Designing a minibinder against a peptidase A2 domain-containing protein

The target was a peptidase A2 domain-containing protein from Araneus ventricosus.

Target sequence: MAADVKGQNNCRLVIHDRPSGLNFLVDTGADISVVPPSSAERCKPKSLLNLLAANGTKINTYGTRNLSLNIGLRRIFPWSFIIADVSRPILGADFLTHYGIIIDFKSKCLKDQQTTLTSTGKISTDNTP

Starting binder: QIRIFIEMFAEAYEEARRRGGGREQLEDLLRMLEPLLSRAPPKQRRRIERIIIYVREMLEELQ

This is the structural model for those sequences.
């Protein structure tokens, strides 16, 4: 069972995936992992599936994209991401719970519960909202 | 703004019906939904399951 982290810092952990070059925002509050559409994907008809943002906004989707993530935990993580109208790639609770990966905000890393390996990420440095 | 949850709407179902039940669109929807059953939080799985049943029934009606 992953330990609860009580850190109240306004930290948003970002993890780099080497094969895709994408920088994923790690978000345990996201039910589903998503990626933004490419230009080609955006030109295709949207799918019948819609997602909702936390604020109730409808998010269009454009299918799925299969990626095999290499995020510094010495193994590859295949995953099918929903292609959705979001501003950045999000690695959500579905991925984290499936693979048994926990976030350590104090140490700014992802921890693989099976191997005890960690992968250091970056904290988002977005300016004031 | 970074919170996401899955919502399957009656609107998506109604839209497919209005367009003559577009078989390809419904099949694509199933391909997206079926993997989500094991991936979504438990509280959403029953909802997704019901939607999958409806879509399969619609596909049977289109044959």

Every structure described here, like every gain, loss or neutral effect, was a computational estimate rather than a measurement.

1. The first design combined I4V and E7D in the binder's strand, where I4 grazed target D31, I32 and L51, and E7 grazed target N50. The pair was predicted to be tolerated, but only gains were carried forward, so the starting binder remained the working design. V4 packed against target I32, while binder R39 lost its salt bridge to target D94.

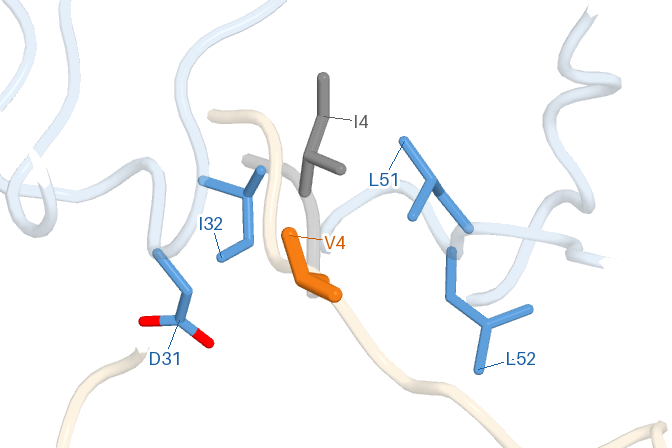
I4V near target D31, I32, L51 and L52, with the old side chain overlaid in gray, the new in orange and target residues in blue. Here and below, any dashes link polar atoms that lie close in one sampled model; the discussion ignores those that don't recur across predictions.

2. Q25W replaced a second-helix glutamine resting on target L48, and A40Y a loop alanine with no stable target contact. Computed binding went down. The binder could not be placed reliably, so contacts offered no explanation, though either bulky ring may have been hard to accommodate.

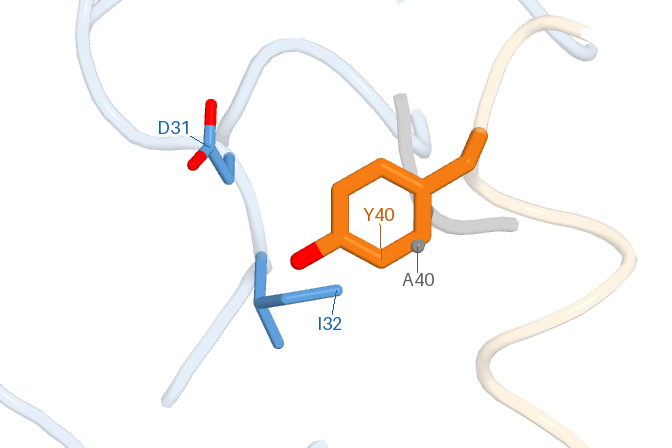
A40Y, laid onto the earlier pose, near target D31 and I32.

3. Q1K altered the binder's tip, which brushed target A54, and L26I a second-helix residue that brushed target L48. The computed effect was neutral. K1 met target G29 and made a backbone hydrogen bond with A54, apparently to little benefit, while I26 stayed marginal.

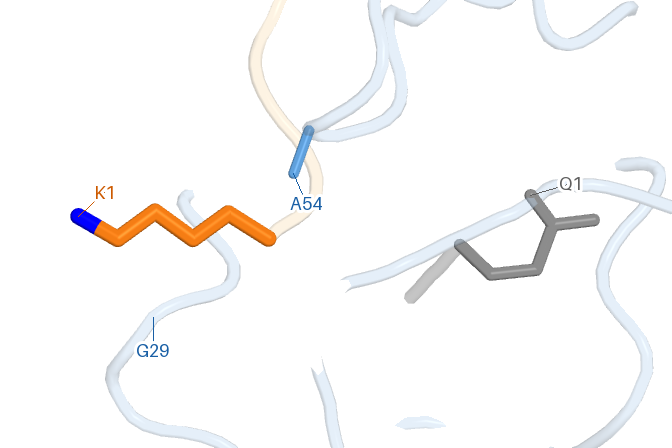
Q1K beside target G29 and A54.

4. R3F replaced a loop arginine lightly touching target G29, L52 and A53, while F5V shortened a strand residue lying against target L52. Computed binding held level. F3 leaned on target D31, V5 had no lasting contact, and binder R39 lost its bonds to target S80 and D94, so gains and losses may have cancelled.

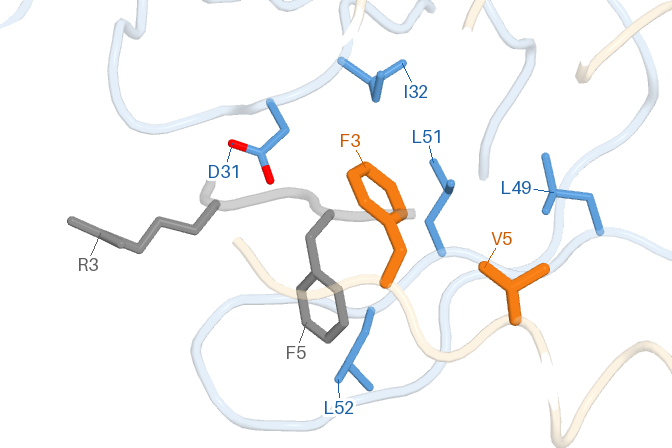
R3F and F5V near target D31, I32, L49, L51 and L52.

5. R39Q came alone. This second-helix arginine lay against target W79, hydrogen-bonded to the S80 backbone and formed a salt bridge with D94. The substitution was predicted to be advantageous and entered the working design. Q39 gave up the salt bridge, kept the other interactions and packed against target S80, as binder P35 now did, while binder P41 left target D31. A shorter, neutral side chain probably fitted this edge of a target strand more snugly.

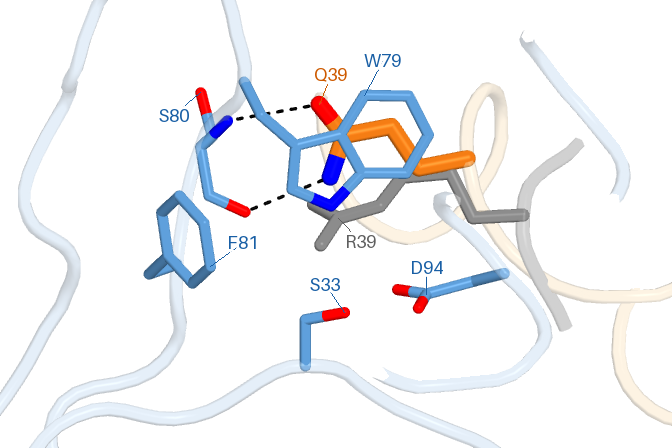
R39Q among target W79, S80, F81 and D94.

6. Q1S shortened the terminal glutamine, which by now touched target G29 and shared a backbone hydrogen bond with A54. Neither gain nor loss was predicted. S1 merely skimmed target L52, and binder L36 came off target I32, suggesting that the lost contacts mattered little.

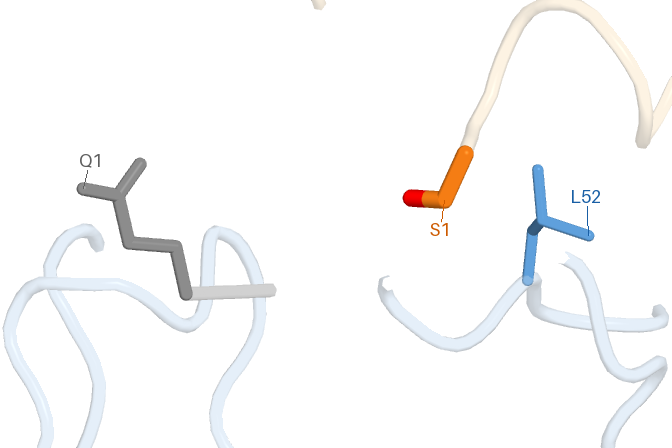
Q1S near target L52.

7. F5G removed a strand phenylalanine covering target L51 and L52, and F9N replaced a loop phenylalanine against target N50. Computed binding went up, and both substitutions were kept. G5 and N9 made backbone hydrogen bonds with target L52 and L48, respectively. N9 also packed against target L48 and N50, hydrogen-bonding to the latter. Binder I6 reached target I32, and binder E7 formed a salt bridge with target K58. Losing the rings plausibly let the two strands pair more closely, though neither substitution could be credited alone.

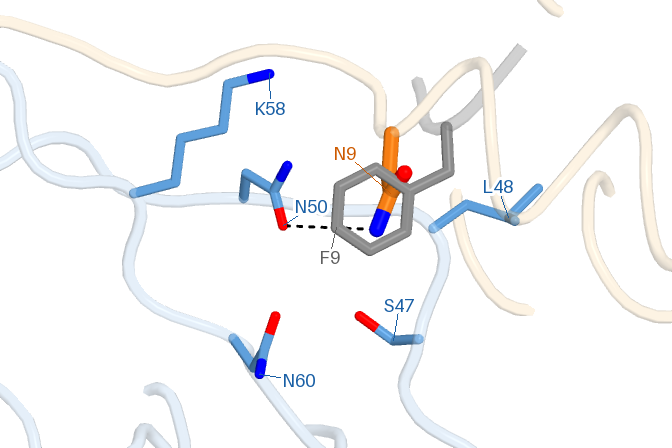
F9N beside target S47, L48, N50 and K58.

8. Q1S returned on the new working design, where Q1 was still bonded through its backbone to target A54. It was predicted to be tolerated. S1 lost that bond and only grazed target D27, G29 and A54, again suggesting that the tip contributed little.

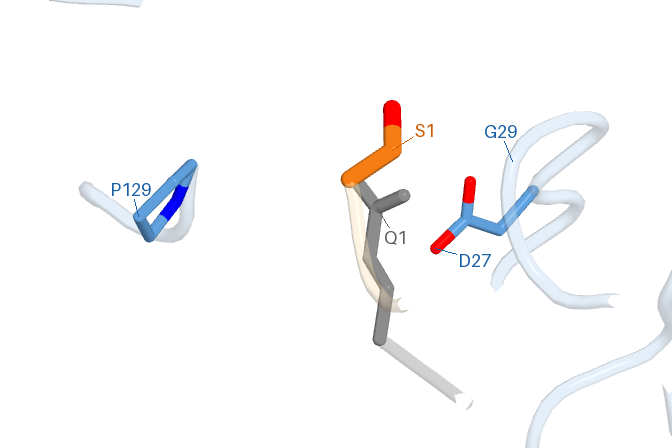
Q1S near target D27, G29 and P129.

9. Q44V replaced a third-helix glutamine hydrogen-bonded to target D31. Computed binding was essentially unchanged. V44 nestled against target D31 and I32, binder I6 gained target L51, and binder M32 lost target S47. The added packing may have just offset the missing polar bond.

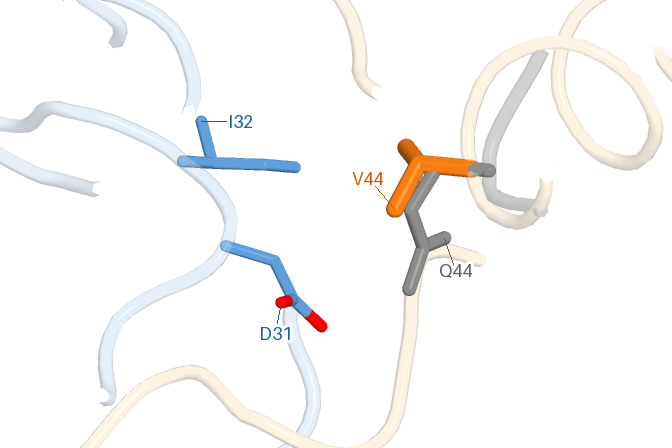
Q44V against target D31 and I32.

10. I2A and R3I changed the binder's opening loop. I2 had packed against target I32, V34 and L51 and bonded to the D31 backbone, while R3 lay on target G29 and A54. The pair was computed to be favorable and joined the working design. I3 took over the former contacts of I2 and added target A30, while A2 bonded to the backbone of target A54. Binder I4 gained a backbone bond to target L52, and binder E7 and P41 packed against target K58 and D31, respectively. Moving the isoleucine along by one position probably filled the same hydrophobic patch while extending the strand pairing.

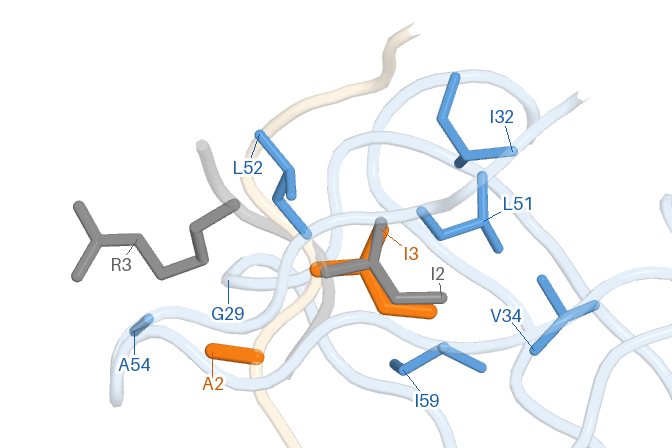
I2A and R3I among target I32, V34, L51, L52 and A54.

11. Y13F in the first helix and Q25H in the second altered residues that both rested on target L48. The result was a predicted loss. Both replacements still touched that leucine, and binder E7 stopped packing against target K58. These contacts did not show whether the missing hydroxyl or the new histidine ring was responsible.

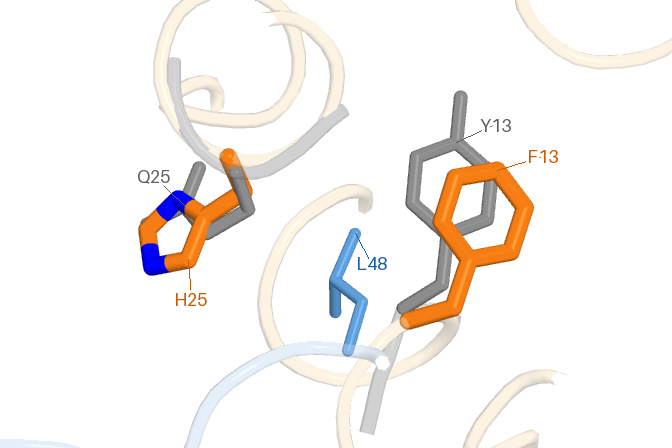
Y13F and Q25H around target L48.

12. M8Q in the strand and L33A in the second helix replaced residues that only brushed target L48 and L49, respectively. Computed binding went down sharply. Q8 grazed target L48 and N50, and A33 made no persistent contact, differences too small to explain the drop. One or both of the original hydrophobic side chains may have supported the binder's own fold.

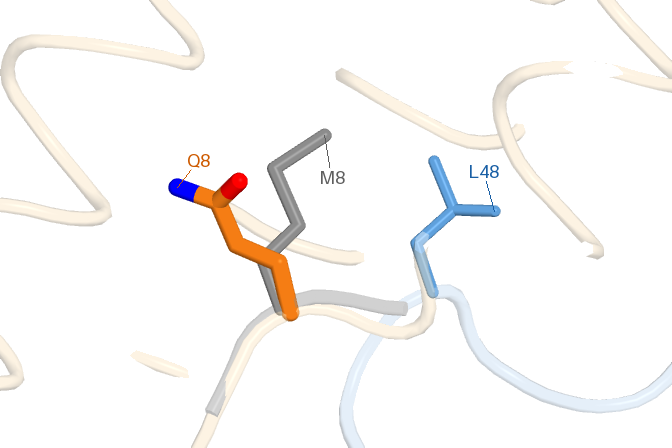
M8Q near target L48.

13. L29M changed a second-helix leucine against target L48 and L49, and P41K a loop proline against target D31 and D94. Together they were predicted to be tolerated. M29 kept the same partners, as a similarly hydrophobic residue might, while K41 reached target A93 and T97 instead.

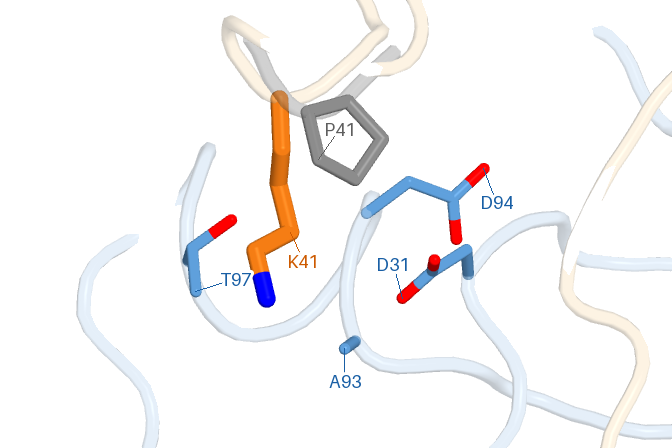
P41K with target D31, A93, D94 and T97.

14. A2I enlarged the alanine bonded to the backbone of target A54, and N9H replaced the asparagine that bonded to target L48 and packed against L48 and N50. This design was computed to be unfavorable. All those contacts survived, and I2 added packing against target G29 and A54, leaving the loss unexplained. Histidine may have fitted less comfortably than asparagine, but it was never tried alone.

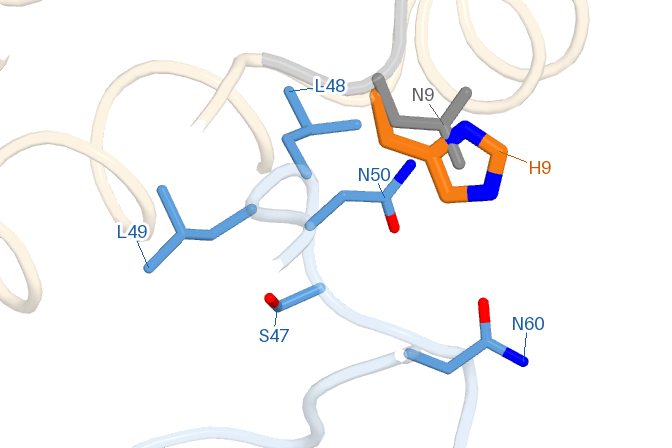
N9H beside target L48, L49 and N50.

15. A2P changed the same alanine beside target A54, and K43R a third-helix lysine salt-bridged to target D31. Computed binding stayed about where it was. P2 retained the backbone bond and packed against target G29 and A54, R43 kept the salt bridge with added packing, and binder I3 traded target A30 for I59. Preserving the polar bonds seemingly sufficed.

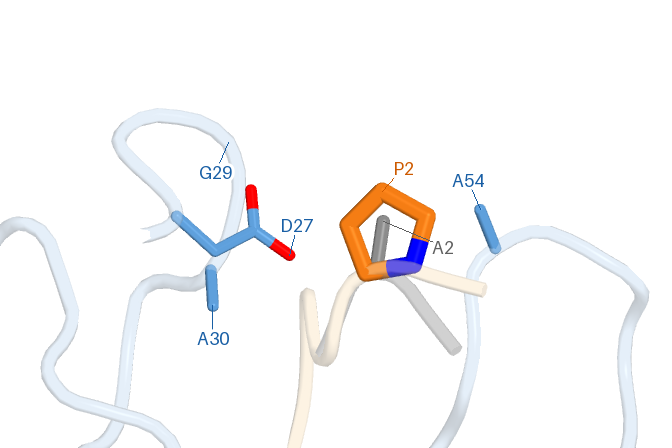
A2P near target D27, G29, A30 and A54.

16. I4V trimmed a strand residue that bonded to the backbone of target L52 and rested on A54. The predicted effect was neutral, as in the first design. V4 kept both interactions, so isoleucine's extra carbon appeared dispensable.

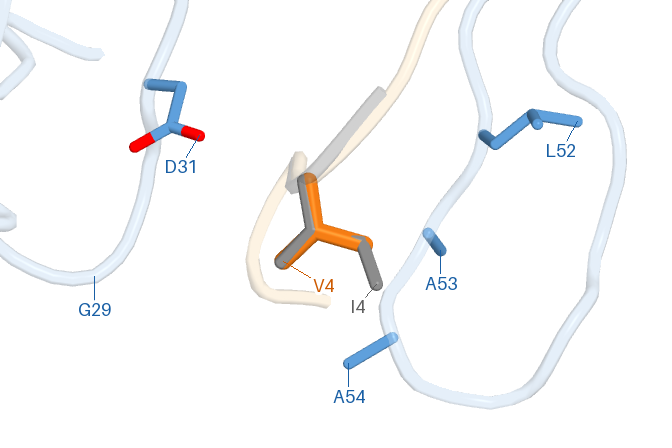
I4V beside target L52, A53 and A54.

17. A10N changed a first-helix alanine without a regular target partner, and P35Q a second-helix proline against target S80. The substitutions were predicted to be tolerated. N10 found no partner either, Q35 stayed on target S80, and binder P41 slipped off target D31. Neither position seemed demanding.

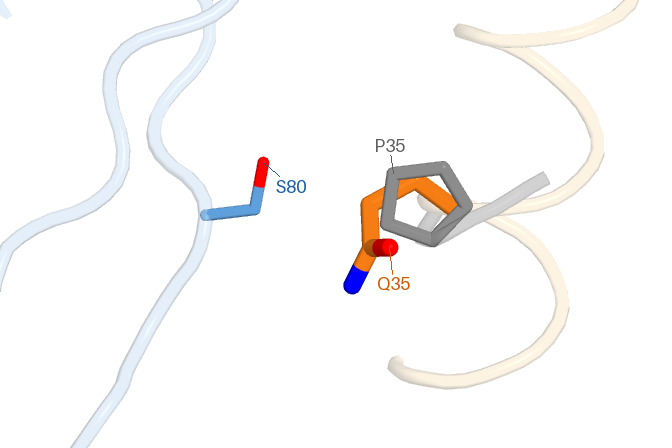
P35Q against target S80.

The best design overall was design 10, which carried I2A, R3I, F5G, F9N and R39Q. It showed a large predicted gain over the start, with a confidently modelled interface.

Final binder: QAIIGIEMNAEAYEEARRRGGGREQLEDLLRMLEPLLSQAPPKQRRRIERIIIYVREMLEELQ

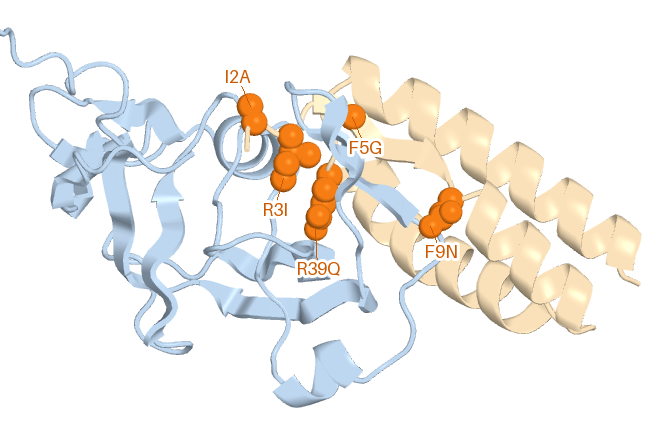
The final complex, with the target pale blue, the binder pale orange and side chains that differ from the start as orange spheres.

Against this target, the predictions favored a binder whose residues 2 to 9 paired backbone to backbone with target A54, L52, N50 and L48. That segment did best with glycine at 5 and asparagine at 9 in place of aromatic rings, and with alanine at 2 beside an isoleucine at 3 that covered target I32, V34 and L51. Hydrophobic binder residues I6, L29 and M32 gathered around target L49, with binder Y13 and Q25 against target L48. Neutral glutamine was preferred to arginine at binder position 39, beside target W79 and S80, while binder E7 and K43 complemented the charges of target K58 and D31.

Binder positions 1, 4, 10, 35, 41 and 44 tolerated the substitutions tried. The predictions argued against Q25W with A40Y, Y13F with Q25H, A2I with N9H and, most strongly, M8Q with L33A. Although those pairs left individual blame open, they favored avoiding rings at binder positions 9 and 25 and keeping 8 and 33 large and hydrophobic, even though those two hardly touched the target.